# Tuning a minibinder against a HicA family toxin

The target, a type II toxin-antitoxin system HicA family toxin from Phreatobacter sp.: MGRAAKLMAAARSGSSLSFRDFEALLAACGFRLRATSGSHRLWKHEGSGVKLSVQSDGKDAKRYQIRQFLAIVDTHDLTLDER

The starting design, a 94-residue minibinder: SLRDILRQLDFYLDPDSLKNPRIRRGLLRMKRRAERLHERLRRSGREGQDSPEMKRLKNRYQDAMQQYVQAGPEDRERFEREMTRLMDQIEANV

The site covered a set of target strands, the loop at Gly38 and Ser39, and a neighbouring helix bearing Tyr64 and Gln68. Binder helix 1 lay across the strands, from target Ser37 to Leu42, Trp43 and Lys51, and the loop after it offered acidic side chains to target Lys44 and Lys51. Binder helix 3 ran past target His40 and Ser53 to meet Lys62, Tyr64 and Gln68.

All structures and binding outcomes here were computed, not measured. Each mutant was made from the running best and compared with it.

## 1. R7T

Binder Arg7, in helix 1, rested against target Ser37 and hydrogen-bonded to the backbone of Thr36. Against the starting design, R7T was computed to be neutral for binding and was not kept. Threonine still reached Ser37 but lost the hydrogen bond, which suggests that bond was worth little.

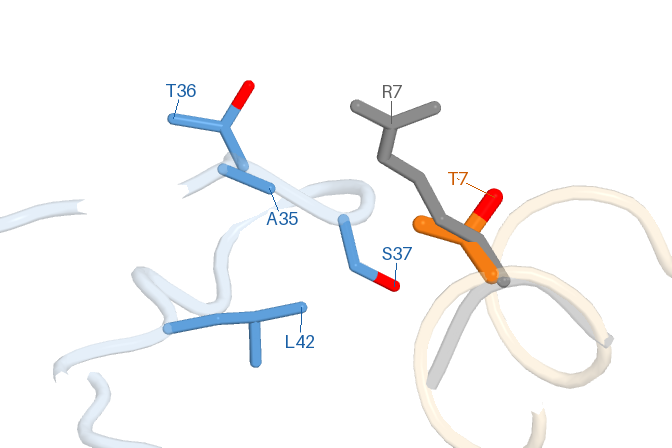
R7T beside target Ala35, Thr36, Ser37 and Leu42, with the old side chain gray, the new one orange and target residues blue. The close-ups each come from a single predicted structure, whose polar contacts are dashed; the text follows the consensus of the predictions, so the two can differ.

## 2. D63Y

Binder Asp63, in helix 3, formed a salt bridge with target Lys62 and lay against Tyr64, hydrogen-bonding to it. Predicted affinity was lower for D63Y, so aspartate stayed. The mutant could not be placed reliably on the target. Tyrosine removes the charge and adds bulk, and either could have been responsible.

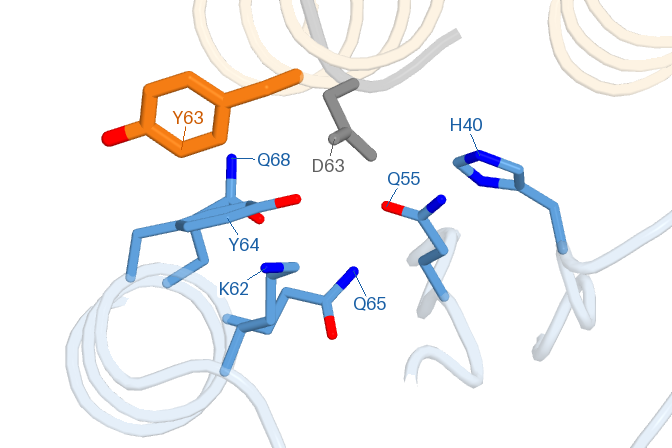
D63Y among target His40, Gln55, Lys62, Tyr64, Gln65 and Gln68.

## 3. I5Q

Binder Ile5, in helix 1, only grazed target Ser37. With I5Q, affinity was expected to fall, and the change was dropped. No dependable pose emerged, and so faint a contact does not explain the loss. Perhaps isoleucine helped hold the binder's own helices together, a job that suits a polar amide poorly.

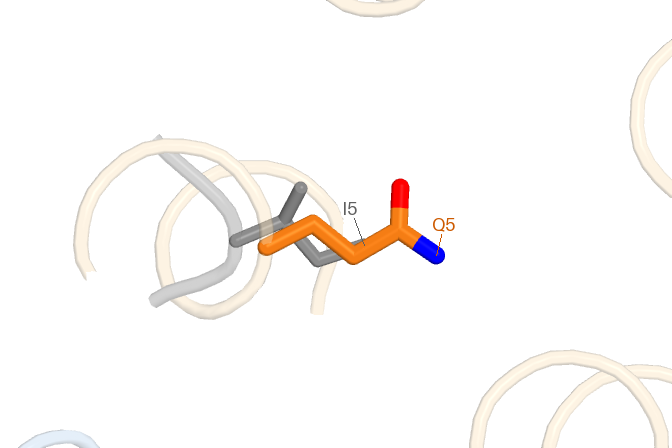
I5Q, with no target residue near enough to draw.

## 4. Q62M

Binder Gln62, in helix 3, leaned on target His40 and hydrogen-bonded to the backbone and side chain of Ser37. With Q62M, the binder was predicted to hold the target more firmly, and this became the running best.

Methionine gave up the hydrogen bonds and packed against both residues, while binder Gln8 gained packing on target Ser53. Hydrogen bonds at an interface must repay the cost of shedding water, so a flexible nonpolar chain filling the space may have been the better bargain.

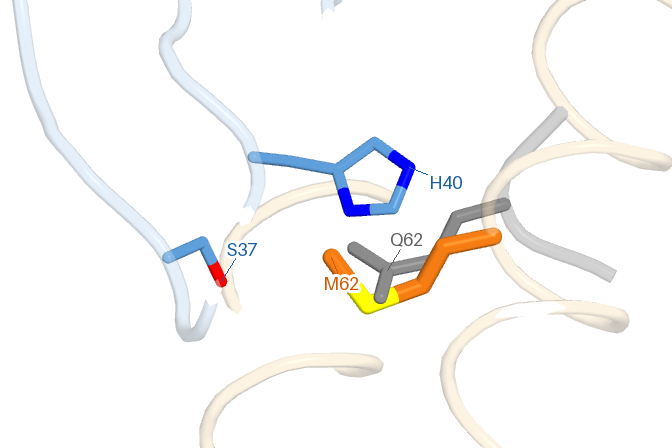
Q62M with target Ser37 and His40.

## 5. Q8T

Binder Gln8, in helix 1, now both touched and hydrogen-bonded to target Ser53. The Q8T mutant lost predicted affinity and was set aside. Threonine bonded to target Ser37 instead. Its short, branched side chain probably could not span the gap to Ser53, and the new bond apparently did not compensate.

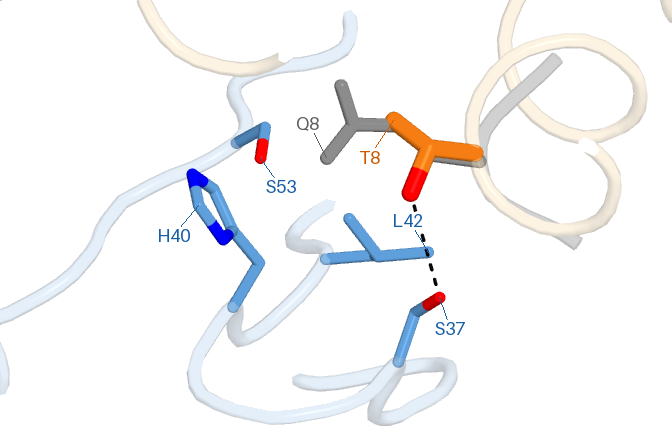
Q8T with target Ser37, His40, Leu42 and Ser53.

## 6. D4G

Binder Asp4, early in helix 1, nestled against target Ser37 and Gly38, bonding through its own backbone to Ser37 and also to the backbone of Gly38. D4G was computed to be strongly negative for binding, and aspartate was retained. The complex had no trustworthy arrangement. Glycine likely both removed the grip on the target loop and loosened the start of the helix.

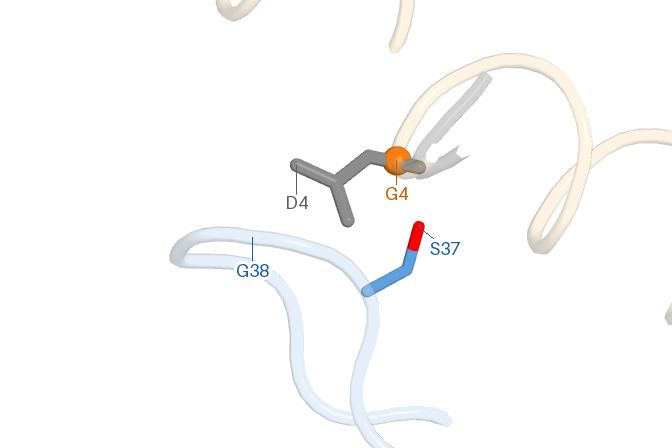
D4G with target Ser37 and Gly38.

## 7. R7E

R7E reversed the charge of binder Arg7, which contacted target Ser37 and the Thr36 backbone. Modelled affinity was lower than for the running best, which stood. The mutant's pose was uncertain. Since threonine had been tolerated, the trouble probably came from introducing a negative charge, perhaps because binder Asp4 sat just a turn away.

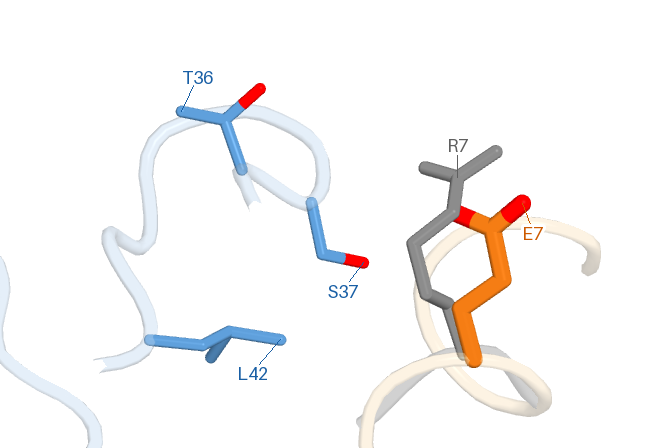
R7E laid onto the earlier design's pose, with target Thr36, Ser37 and Leu42.

## 8. R3L

Binder Arg3, in helix 1, made only glancing contact with target Ser37. With R3L, affinity was expected to hold steady, and the running best was unchanged. Leucine brushed Ser37 just as lightly, so the position seemed too peripheral for its charge to matter.

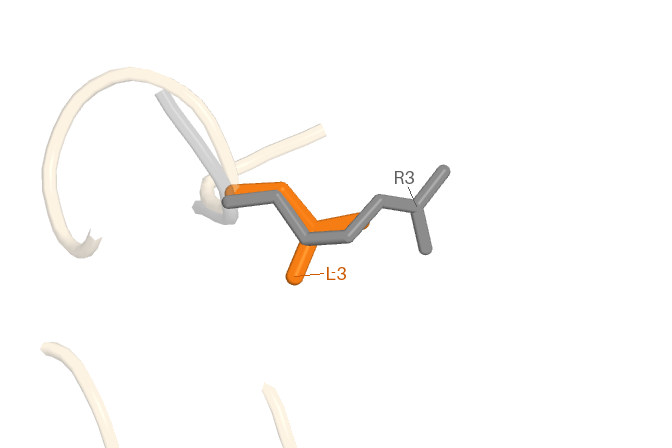
R3L, with no target residue close enough to show.

## 9. F11Q

Binder Phe11, in helix 1, lay against target Leu42, Trp43 and Lys51, with its backbone hydrogen-bonded to Lys51. With F11Q, the binder was predicted to hold the target far less firmly, and the change was discarded. No reliable docking was found. Leucine, tryptophan and the hydrocarbon stem of lysine can offer a greasy surface, which an amide would presumably cover much less well than a ring.

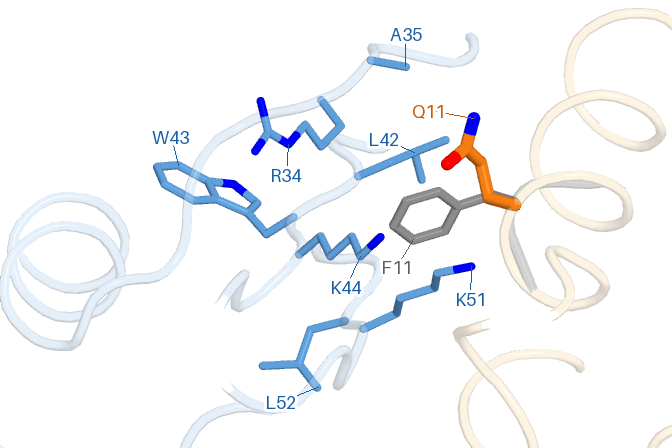
F11Q laid onto the earlier design's pose, with target residues including Leu42, Trp43 and Lys51.

## 10. Q66G

Binder Gln66, in helix 3, touched target Leu52 and hydrogen-bonded to Gln68 and the Ser53 backbone. The Q66G mutant gained predicted affinity and became the running best.

Glycine made only a backbone hydrogen bond to target Gln68. It usually destabilizes a helix, and the contacts alone do not explain the gain. One possibility is that glutamine was crowded here, and removing it let helix 3 settle more comfortably on the target.

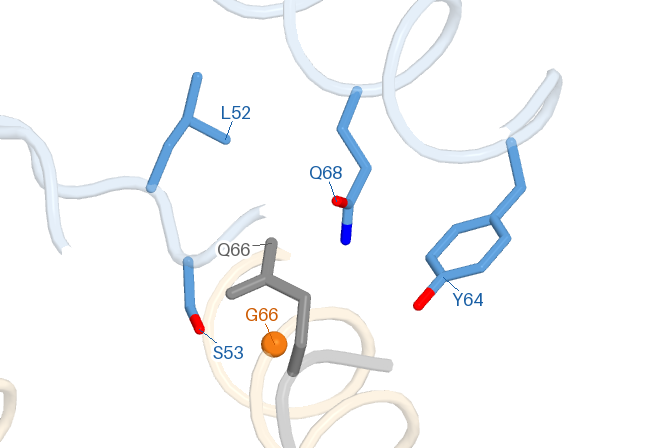
Q66G with target Leu52, Ser53, Tyr64 and Gln68.

## 11. D63S

Binder Asp63 by now hydrogen-bonded to target His40, Tyr64 and Gln65, while still pairing with Lys62 and resting on Tyr64. D63S was computed to be negative for binding and was not adopted. Serine replaced that network with a hydrogen bond to target Gln55. With both a large and a small neutral residue faring worse, the carboxylate itself looked important.

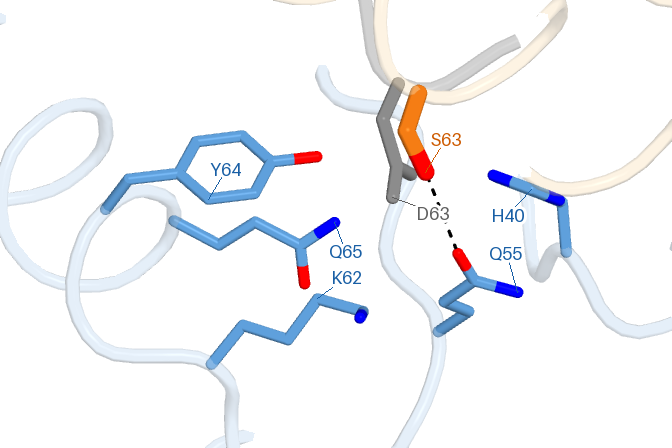
D63S with target His40, Gln55, Lys62, Tyr64 and Gln65.

## 12. M62L

Binder Met62 spanned target Ser37 and His40. Predicted affinity was lower for M62L, so methionine remained. Leucine kept the His40 contact but lost Ser37, which both glutamine and methionine had reached. Being nonpolar was apparently not enough, and the longer, unbranched shape probably mattered too.

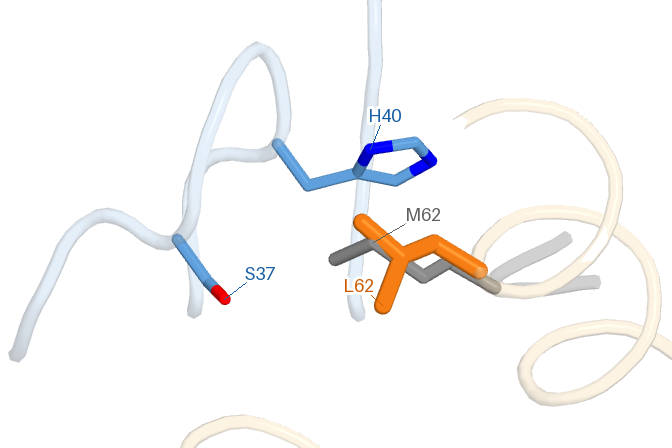
M62L with target Ser37 and His40.

## 13. Q70H

Binder Gln70, in helix 3, sat against target Gln68 and Ile72 and hydrogen-bonded to the Gln68 backbone. With Q70H, affinity was expected to rise, and the change was carried forward.

Histidine preserved the packing but bonded to the backbone of target Lys51, while binder Ser17 gained a bond to the backbone of target Gly49. A flat ring with polar nitrogens may suit this spot because it can rest on the target's helix while bonding to its strand.

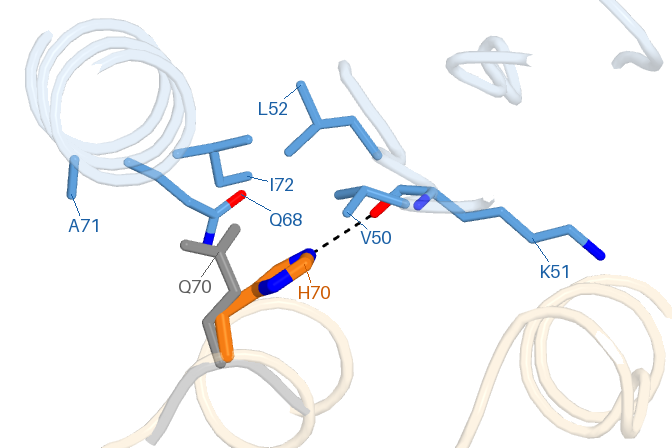
Q70H with target Val50, Lys51, Leu52, Gln68, Ala71 and Ile72.

## 14. R7I

In the new running best, binder Arg7 simply leaned on target Ser37. With R7I, the binder was predicted to hold the target about as firmly, and arginine stayed. Isoleucine made the same contact, and binder Asp14 picked up a salt bridge to target Lys44 with no evident net benefit.

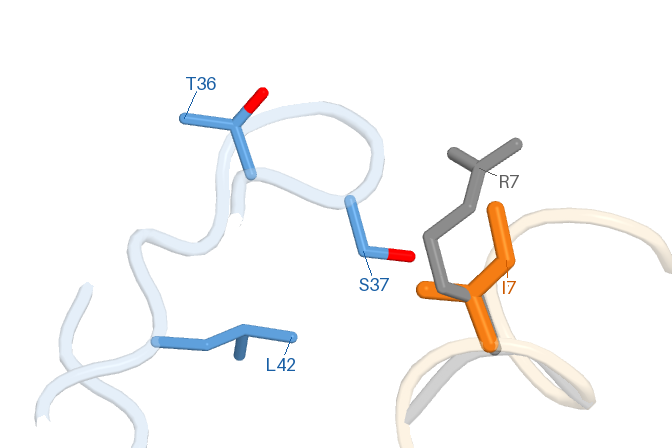
R7I with target Thr36, Ser37 and Leu42.

## 15. R7L

R7L put a differently branched side chain where binder Arg7 met target Ser37. The mutant kept roughly the same predicted affinity and was not taken forward. Leucine also touched Ser37, and the bridge from binder Asp14 to target Lys44 appeared again. Threonine, isoleucine and leucine all seemed able to supply the modest packing needed here.

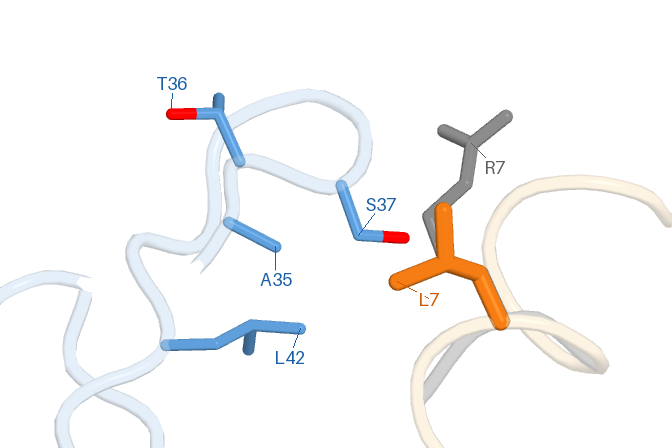
R7L with target Ala35, Thr36, Ser37 and Leu42.

## 16. N59T

Binder Asn59, in helix 3, at this stage only skimmed target Ser39, His40 and Gln55. The computed effect of N59T on binding was flat, leaving the running best in place. Threonine skimmed the same residues, as might be expected when one small polar side chain replaces another at the rim.

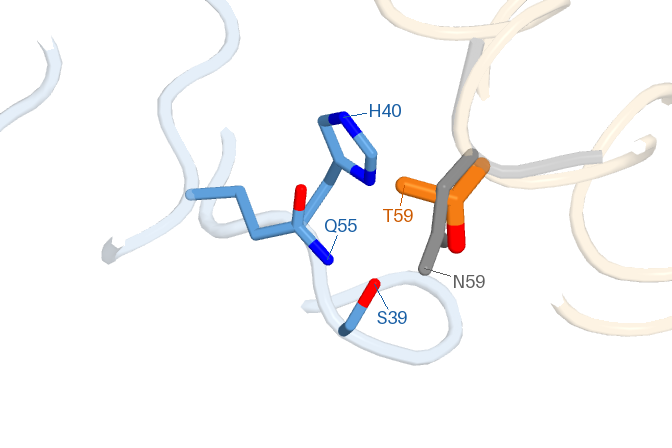
N59T with target Ser39, His40 and Gln55.

## 17. F11L

F11L swapped the ring of binder Phe11, seated on target Leu42, Trp43 and Lys51, for a smaller aliphatic group. Modelled affinity was far lower, and phenylalanine was kept. The mutant had no convincing placement. Because nonpolar leucine fared badly, as glutamine had, this patch probably needed the size and flat face of the ring.

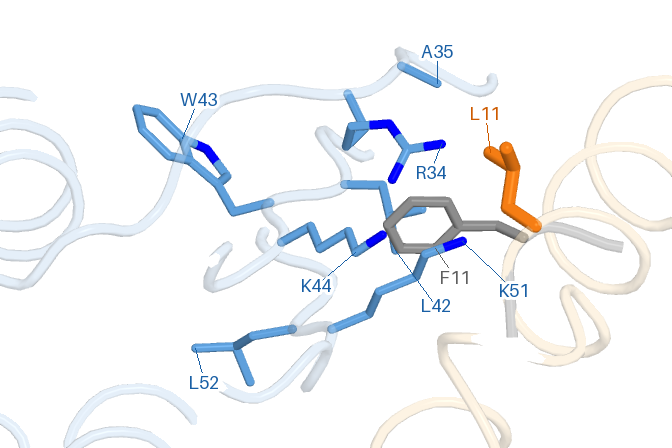
F11L with target residues including Leu42, Trp43 and Lys51.

## 18. Y12F

Binder Tyr12, in helix 1, contacted target Lys51 and Ser53 and hydrogen-bonded to the Ser53 backbone. With Y12F, affinity was expected to rise, making this the running best.

Phenylalanine lost the hydrogen bond, kept the packing and extended it to target Leu52. Removing the hydroxyl may have let the ring lie more snugly along the strand and spared the cost of burying a polar group.

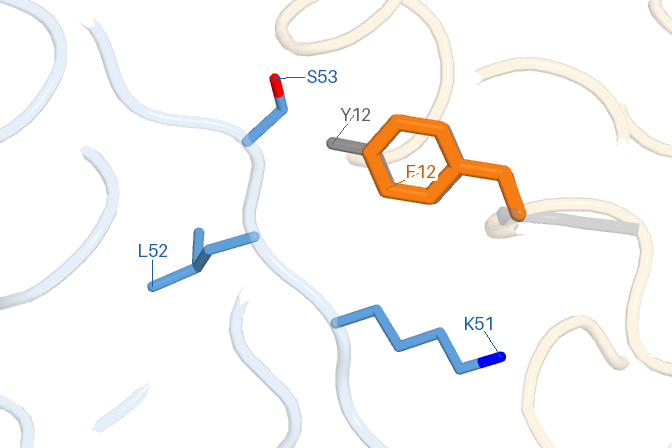
Y12F with target Lys51, Leu52 and Ser53.

## 19. Q49E

Binder Gln49 sat in a loop with no lasting contact to the target. The Q49E mutant kept about the same predicted affinity and was not retained. Glutamate also stayed clear of the target, which likely explains the indifference. Binder Arg7 regained its bond to the target Thr36 backbone, again with little apparent consequence.

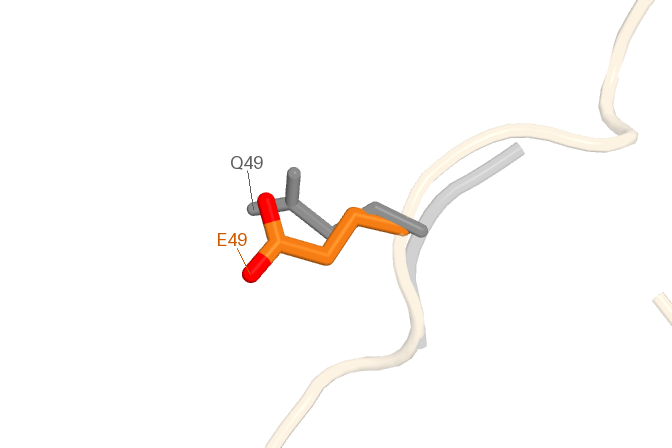
Q49E, with no target residue within drawing range.

## The final design and what the target wants

The overall best carried Y12F/Q62M/Q66G/Q70H. It had a confidently modelled interface and was predicted to bind far better than the start.

Its sequence: SLRDILRQLDFFLDPDSLKNPRIRRGLLRMKRRAERLHERLRRSGREGQDSPEMKRLKNRYMDAMGQYVHAGPEDRERFEREMTRLMDQIEANV

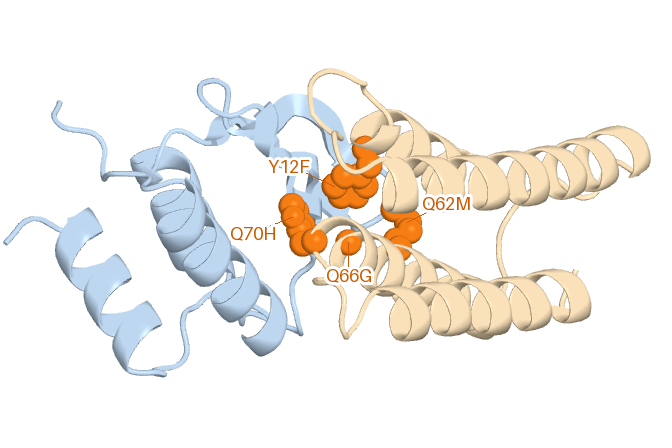
The whole final complex, with the target pale blue, the binder pale orange and side chains that differ from the start as orange spheres.

On binder helix 1, the predictions favor phenylalanine at 11 over target Leu42, Trp43 and Lys51, and another at 12 along the target strand from Lys51 to Ser53. They also favor Asp4 against target Ser37 and Gly38, Gln8 reaching target Ser53, and Ile5, possibly for the fold. The largest predicted losses came from replacing Phe11 or putting glycine at 4. Position 7 accepted several neutral side chains but not glutamate, while positions 3, 49 and 59 tolerated the one change tried at each.

On binder helix 3, they favor a long, flexible methionine at 62 across target Ser37 and His40, aspartate at 63 facing target Lys62 and Tyr64, glycine over glutamine at 66, and histidine at 70 between the target's strand and helix. They argue against leucine at 62 and against removing the charge at 63. Overall, the predictions favor keeping the polar anchors at 4, 8 and 63 and the ring at 11, while letting fit take priority over side-chain hydrogen bonds at 12, 62 and 66.